Side-chain replacements in a nanobody designed against a VOC family protein

The binder covers a surface of a VOC family protein from Acidobacteriota that is formed by several β-strands and the loops beside them. This surface is largely nonpolar, with methionine, proline and aromatic side chains and a few polar and acidic ones. The binder is a 126-residue nanobody (VHH) that meets it mainly through CDR3, with further contacts from CDR2 and the framework. Nothing was tested at the bench, and all structures and changes in binding are model predictions.

Target sequence: MAKLPFVHLELTTPDLAAAKAFYGELCGWTYQDHQMPVGVYSIFQTDSGPGGGMFTMPGAPTQWTPYVGVENLKESTDKAVSLGAKLLHGDTVEGMGAFSILLDPTGAMFALWEPKTA

Starting nanobody: EVQLVESGGGLVQAGDSLRLSCTASGRIPSDDNMAWFRQAPGKEREFVSVINLGDGNTDYADSVRGRFSISADSAKNTVYLQMNSLKPEDTAVYYCAVYNLSGGATFAYLLKNIHWGQGTQVTVSS

Co-folded model of the target and the binder:
């Protein structure tokens, strides 16, 4: 059985500028900002691990959400549910891939990500 | 699909008050967030205020805190934005939005699951 990787780490934060400043100083991260209808999405890369994103959404909890890379989203999502996870939402991102957002059996939020096949 | 209709915009003088309304068609889940955003000419859309319909919690952008007040009438599927002590800097198109976090609080989910109204113009003359 393959040991699946983290592929994206996403911060939801009430104060994007403060978060960017903090992690920039602590971790050396720099950001490529993308303006979206809901606000700015700030993307960062790391030298040897997964990169991530940060954004603000009013009313959202302050948290990191890990994305685990999978080869087949439906199979992995079905397996997660059979193991006691709760599926919150699944969908596609045109041009990028497909995802599922879940709570593990202990209540922690995480996501499964299947990248687009070329 | 939910449709949102904003109303109550107009031309006012600095220091005046104005009340915006946003009425949703169809059923709004009881734990949804209803929010106001605004976009001034030549600027990006920015958050103004939000209310959670489930617990009644509210939040405000710093630029409007203490001057604006958001409230909801769930029986009418309507959210209100009371805008007091208006300034020329408040001039913008005000958009209503509805979204929930039951499908998670990830960016990809929110991009596909936020619904916007068409906007109402507020103009504050000095």

Residues are numbered sequentially along each chain, not by an antibody convention. Each mutant carries one replacement in the binder and is compared with the incumbent, the best design up to that point.

(1) Phe107→Ser. In the starting design, Phe107 of CDR3 lies against the target's Met36, Val38, Tyr41 and Phe55, and its backbone hydrogen-bonds to Glu10. Computed binding is about the same, and the incumbent stays. Serine keeps the backbone bond, adds a side-chain bond to Glu10 and still touches the same group apart from Val38. The new polar contact may offset the loss of nonpolar surface.

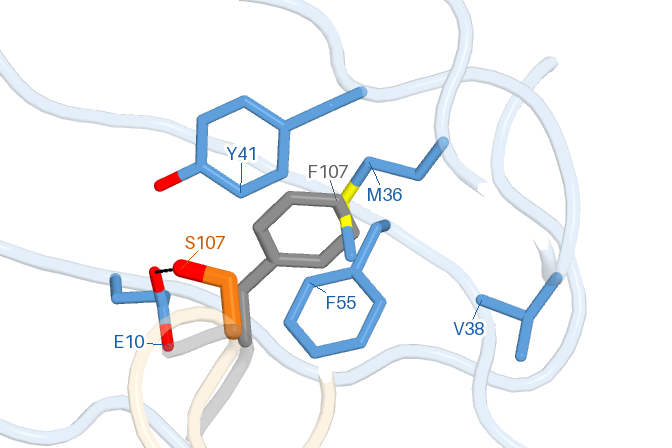
Phe107→Ser beside target Glu10, Met36, Val38, Tyr41 and Phe55, with the old side chain in gray, the new one in orange and target residues in blue. Only one of the repeated predictions is pictured each time, with dashes for its possible hydrogen bonds; some don't hold up in repeat predictions, and the text doesn't count them.

(2) Gly104→Trp. This CDR3 glycine only grazes the target's Leu88, Ile101 and Met109. The mutant is predicted to bind more weakly and is set aside. The indole rests on Leu88 and Met109, so added nonpolar contact does not guarantee a gain. The loop may need glycine's backbone freedom or its small size.

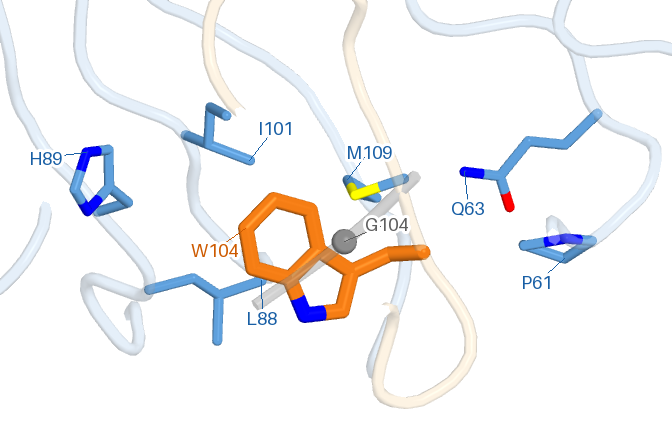
Gly104→Trp near target Leu88, Ile101 and Met109, with the old binder laid onto the new pose.

(3) Ile114→Met. Near the end of CDR3, Ile114 contacts the target's Val38. No clear predicted change follows, so isoleucine remains. Methionine retains Val38 and also reaches Met57, while the binder's Leu101, Ala105 and Leu111 pick up contacts with target loops. The position appears to tolerate either nonpolar side chain.

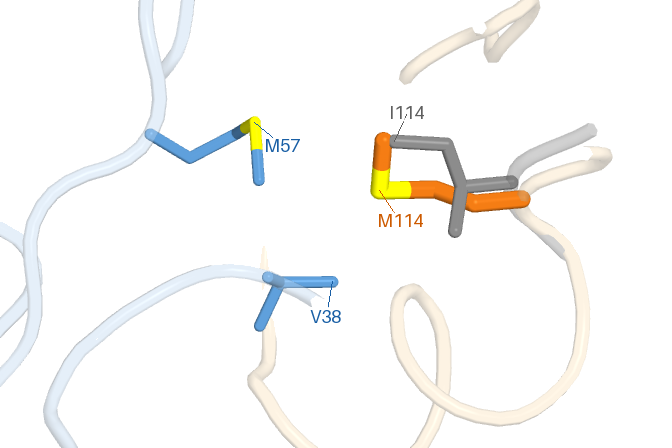
Ile114→Met with target Val38 and Met57.

(4) Tyr99→Ile. Tyr99 of CDR3 sits against the target's Met57 and hydrogen-bonds to the backbone of Pro58. The mutant underperforms in silico and is dropped. Isoleucine preserves the Met57 contact but has no hydroxyl to offer Pro58. Losing that bond is a likely cause, and new contacts elsewhere, such as binder Phe37 with Pro58, do not make up the difference.

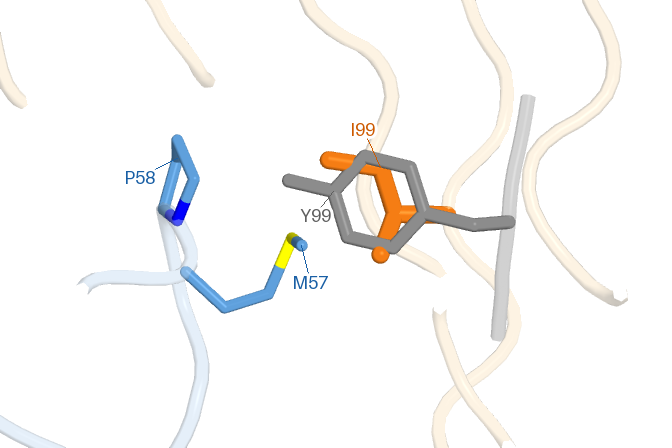
Tyr99→Ile with target Met57 and Pro58.

(5) Phe107→Leu. This replaces the ring that touches the target's Met36, Val38, Tyr41 and Phe55 with a branched aliphatic group. Computed binding goes up, and the mutant becomes the incumbent. Leucine keeps the backbone bond to Glu10 and all the packing except that with Val38. Elsewhere, binder Leu101 gains Gly59, Leu111 gains Pro37, and Ala105 trades a backbone bond to Thr12 for contact with Ala60. Leucine may let the loop seat better while staying nonpolar, although similar neighboring contacts bring no gain in mutant 3.

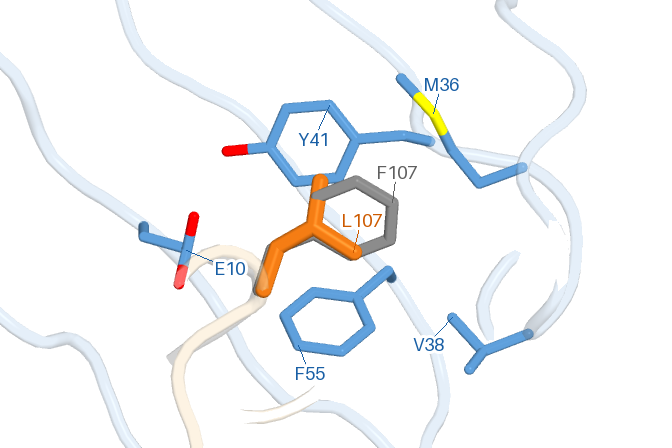
Phe107→Leu with target Glu10, Met36, Val38, Tyr41 and Phe55.

(6) Tyr99→Leu. In the Leu107 incumbent, the tyrosine still engages the target's Met57 and the Pro58 backbone. The replacement is expected to hurt and is not kept. Leucine scarcely reaches Met57 and cannot form the hydrogen bond. Binder Leu101 now meets Met57, but apparently cannot stand in for the tyrosine.

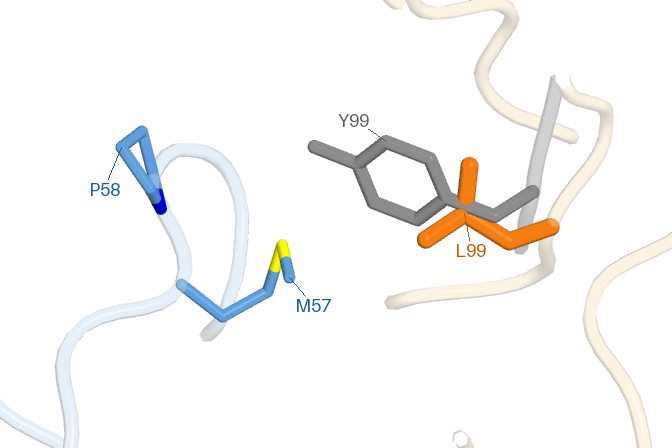
Tyr99→Leu with target Met57 and Pro58.

(7) Thr106→Ile. Thr106 of CDR3 rests on the target's Ile101. The mutant performs on a par with the incumbent in silico, and threonine is retained. Isoleucine, also β-branched but wholly nonpolar, spreads across Thr65, Tyr67 and Phe99 as well as Ile101. The threonine hydroxyl thus seems dispensable, but the contacts do not explain why broader packing earns nothing.

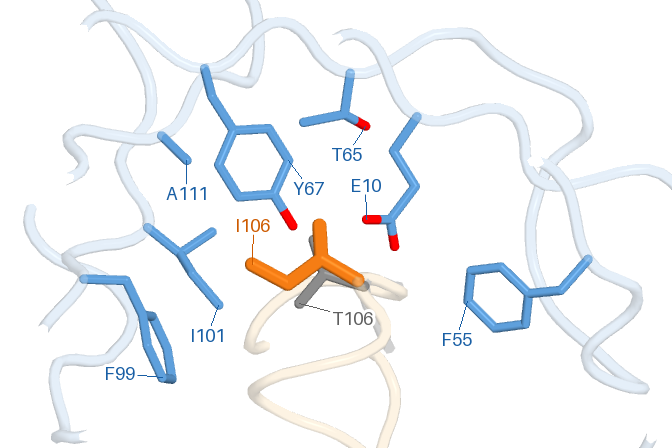
Thr106→Ile with target Thr65, Tyr67, Phe99 and Ile101.

(8) Tyr99→Met. A flexible side chain takes the place of the ring that contacts the target's Met57 and bonds to Pro58. The result is a predicted loss, leaving the incumbent in place. Methionine packs against Met57 but makes no bond to Pro58. As with isoleucine and leucine, nonpolar character alone seems insufficient, though these mutants do not separate the role of the ring from that of its hydroxyl.

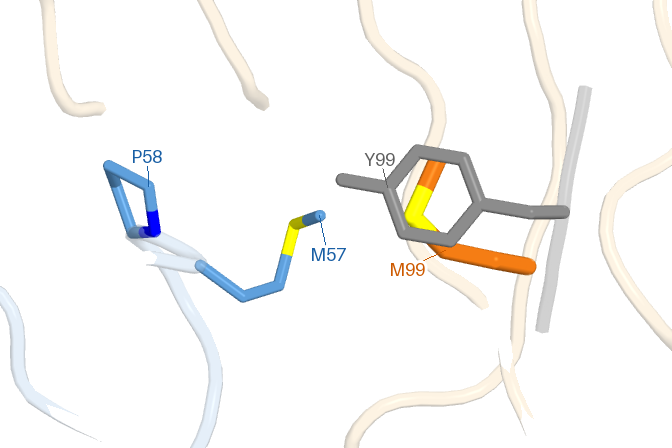
Tyr99→Met with target Met57 and Pro58.

(9) Asn113→Gly. This CDR3 asparagine makes only a marginal contact with the target's His89. Computed binding goes down sharply, and the mutant is discarded. Glycine has no persistent target contact, and binder Leu111 loses Pro37 while Thr106 gains Tyr67. Such small changes hardly account for so large an effect. Asparagine may support the shape of CDR3, or glycine may leave the loop too flexible.

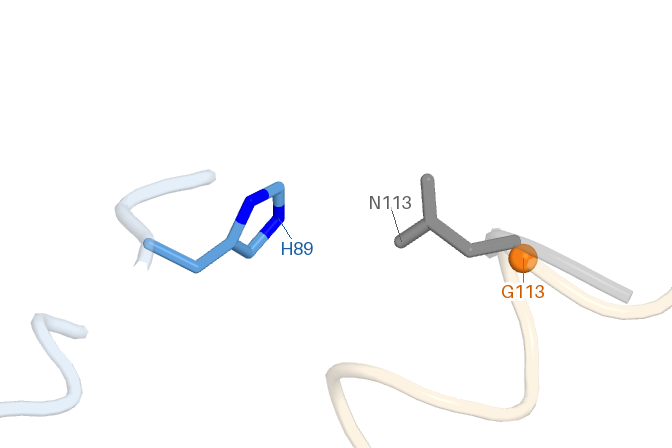
Asn113→Gly with target His89.

(10) Asn33→Tyr. Asn33 lies in CDR1 and just brushes the target's Pro58. The mutant is predicted to bind more tightly and takes over as the incumbent, carrying Tyr33 and Leu107. The tyrosine lies against Gly59, with no other change in contacts. Since glycine leaves the target backbone exposed, a flat ring can plausibly cover surface that the short asparagine cannot reach.

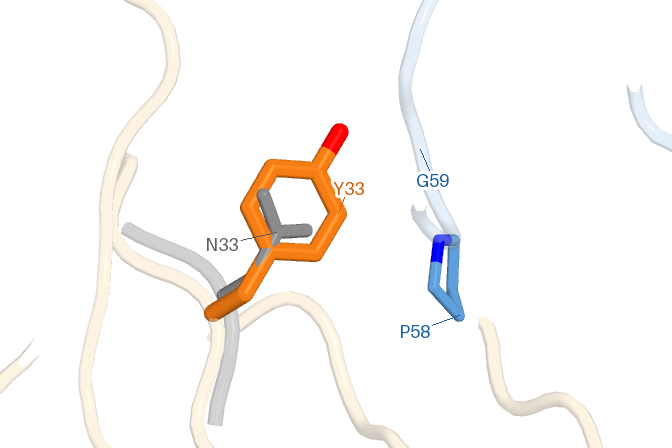
Asn33→Tyr with target Pro58 and Gly59.

(11) Tyr99→Ile. The replacement of mutant 4 is now made alongside Tyr33 and Leu107, where Tyr99 has the same contacts with the target's Met57 and Pro58. A large predicted loss results, and Tyr99 stays. Isoleucine again holds Met57 without the hydrogen bond, and binder Ala105 and Leu111 lose Pro61 and Val38, respectively. Having Tyr33 on the same target loop evidently does not make Tyr99 redundant.

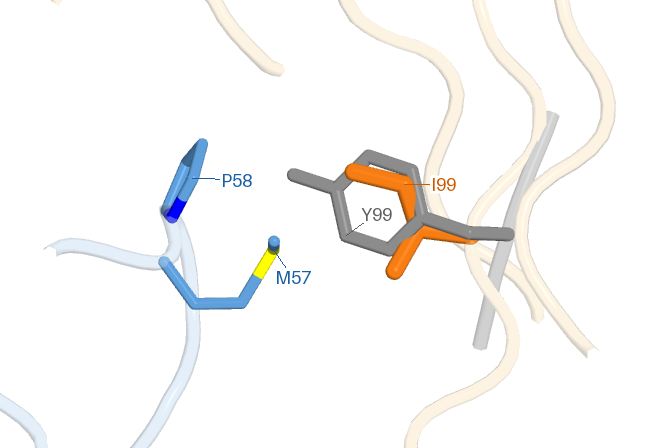
Tyr99→Ile in the Tyr33 and Leu107 background, with target Met57 and Pro58.

(12) Tyr109→Leu. Tyr109 of CDR3 leans on the target's His89. This mutant underperforms in silico and is not carried forward. Leucine touches both His89 and Ile101, but binder Leu110 shifts from Phe55 to Val38, and Ala105 loses Pro61. A shorter, wholly aliphatic side chain may be a poorer partner for the polar histidine ring.

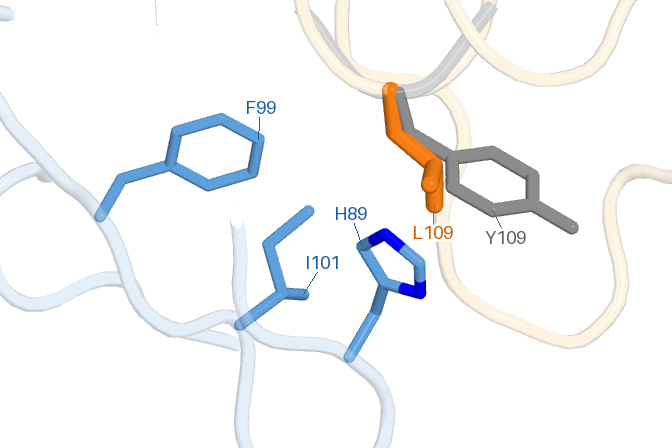
Tyr109→Leu with target His89, Phe99 and Ile101.

(13) Leu107→Met. The incumbent's leucine contacts the target's Met36, Tyr41 and Phe55 and bonds to Glu10 through its backbone. Predicted binding is essentially unchanged, so leucine is kept. Methionine preserves these interactions and adds Val38, which binder Leu111 gives up. The site appears to suit a medium-sized aliphatic side chain, branched or not.

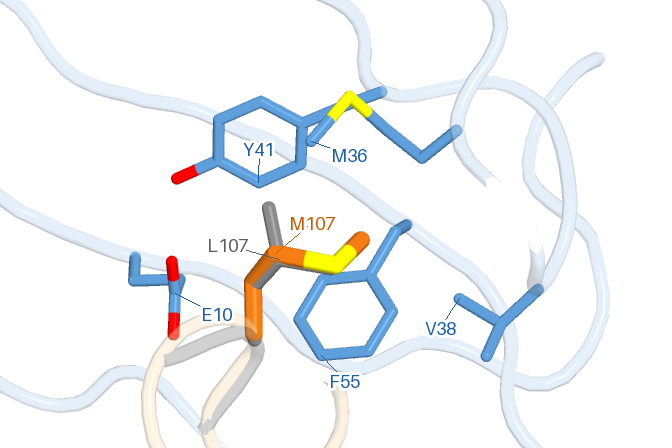
Leu107→Met with target Glu10, Met36, Val38, Tyr41 and Phe55.

(14) Gly104→Leu. The glycine again starts in only faint contact with the target's Leu88, Ile101 and Met109. The mutant is predicted to bind much more weakly and is rejected. Leucine packs against Leu88 and Ile101, chemically suitable partners, so the contacts do not explain the loss. Together with the tryptophan result, this suggests that a bulky side chain here interferes with the loop's conformation or its approach to the target.

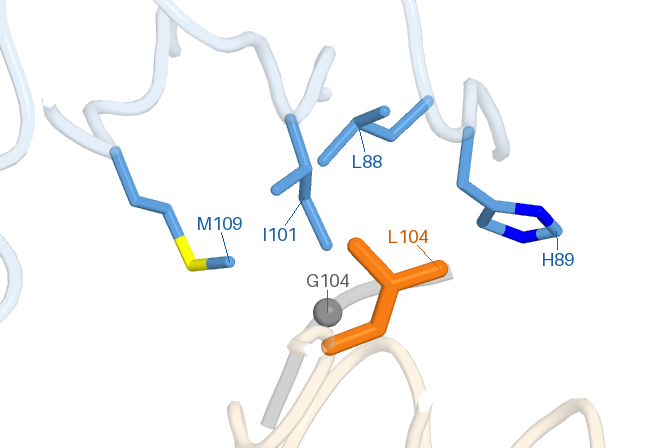
Gly104→Leu with target Leu88, Ile101 and Met109.

(15) Leu101→Phe. The binder's Leu101, in CDR3, covers the target's Gly59 and Ala60. Here there is a predicted gain, and the mutant becomes the incumbent, with Tyr33, Phe101 and Leu107. Phenylalanine keeps both contacts and extends to Met57. Binder Tyr33 now hydrogen-bonds to the Gly59 backbone and framework Phe37 meets Met57, while Ala105 loses Ala60 and Leu110 moves from Phe55 to Val38. The broader ring probably gives a closer fit around this target loop.

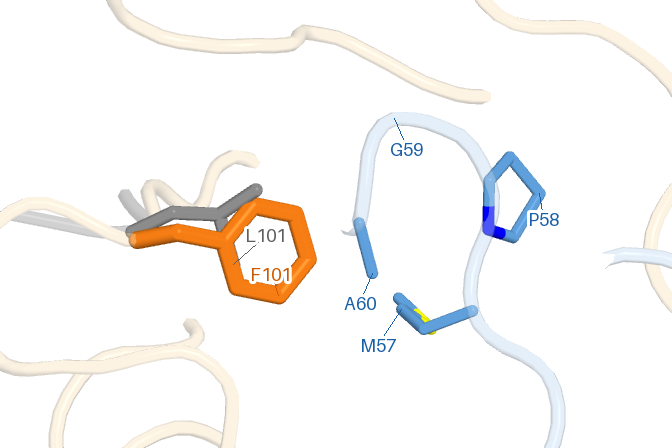
Leu101→Phe with target Met57, Pro58, Gly59 and Ala60.

(16) Ala105→His. Ala105 of CDR3 touches the target's Pro61. The replacement is expected neither to help nor to hurt, and alanine stays. Histidine keeps Pro61, adds packing with Gln63 and Met109, and hydrogen-bonds to Gln63. Among other shifts, binder Tyr33 loses its bond to Gly59 and Phe37 loses Met57, so the gains and losses may cancel.

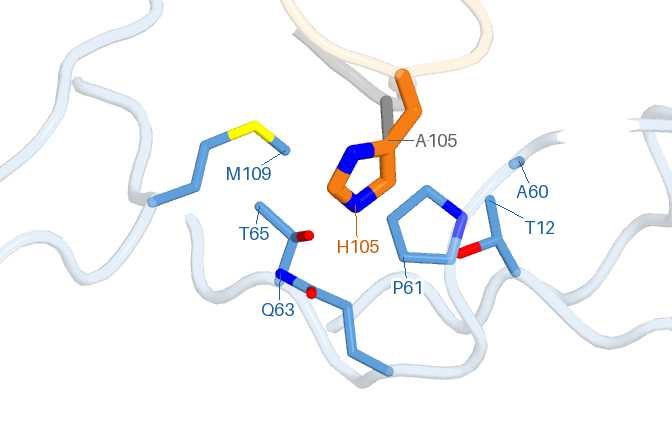
Ala105→His with target Pro61, Gln63 and Met109.

(17) Tyr109→Arg. The tyrosine's partner is still the target's His89. Computed binding holds about level, and the incumbent is unchanged. Arginine contacts His89 and Ile101, as leucine does, and forms no salt bridge. Its length and flat, polar end may mimic tyrosine better than leucine can, although the two replacements are made in different backgrounds.

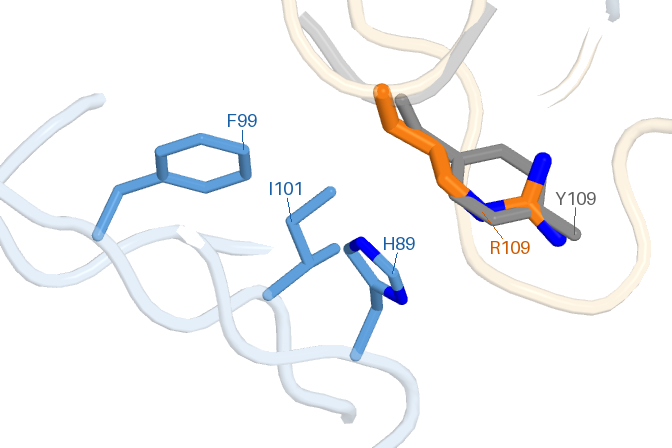
Tyr109→Arg with target His89, Phe99 and Ile101.

The best design overall is mutant 15, which combines Asn33→Tyr, Leu101→Phe and Phe107→Leu. It is predicted to bind much more tightly than the starting nanobody, and its interface is modelled with confidence.

Final nanobody: EVQLVESGGGLVQAGDSLRLSCTASGRIPSDDYMAWFRQAPGKEREFVSVINLGDGNTDYADSVRGRFSISADSAKNTVYLQMNSLKPEDTAVYYCAVYNFSGGATLAYLLKNIHWGQGTQVTVSS

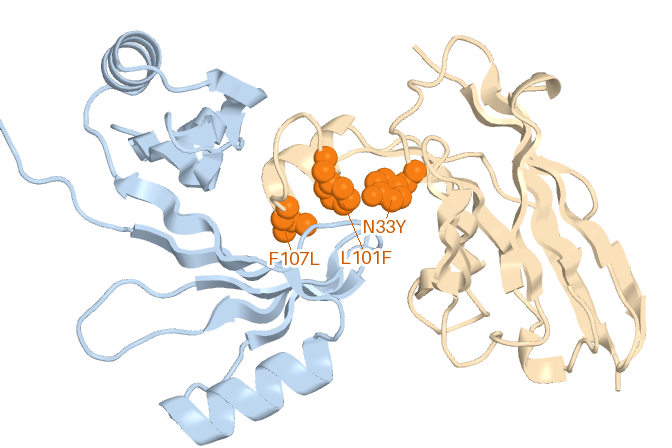
The whole final complex, with the target in pale blue, the binder in pale orange and the side chains that differ from the start as orange spheres.

The predictions favor a binder that surrounds the target's Met57–Ala60 loop with aromatic side chains. Tyr99 packs against Met57 and bonds to the Pro58 backbone, Tyr33 meets Gly59, and Phe101 spans Met57, Gly59 and Ala60. At the target's Met36, Tyr41 and Phe55, they favor leucine or methionine at binder position 107, whose backbone bonds to Glu10 in every variant tried there. Opposite the target's His89, tyrosine or arginine at position 109 is preferred to leucine.

The final model also includes a salt bridge from binder Lys112 to target Asp91, and packing of binder Phe47 and Val50 on Pro58, Ala108 on Phe99, and Leu110 and Leu111 on Val38. These positions are not varied, so their individual importance is unknown. Binder positions 105, 106 and 114 each accept the one alternative tried, with added contacts but no computed benefit. The predictions argue against aliphatic replacements for Tyr99, bulky side chains in place of Gly104, and glycine in place of Asn113, even though the last two of these residues hardly touch the target.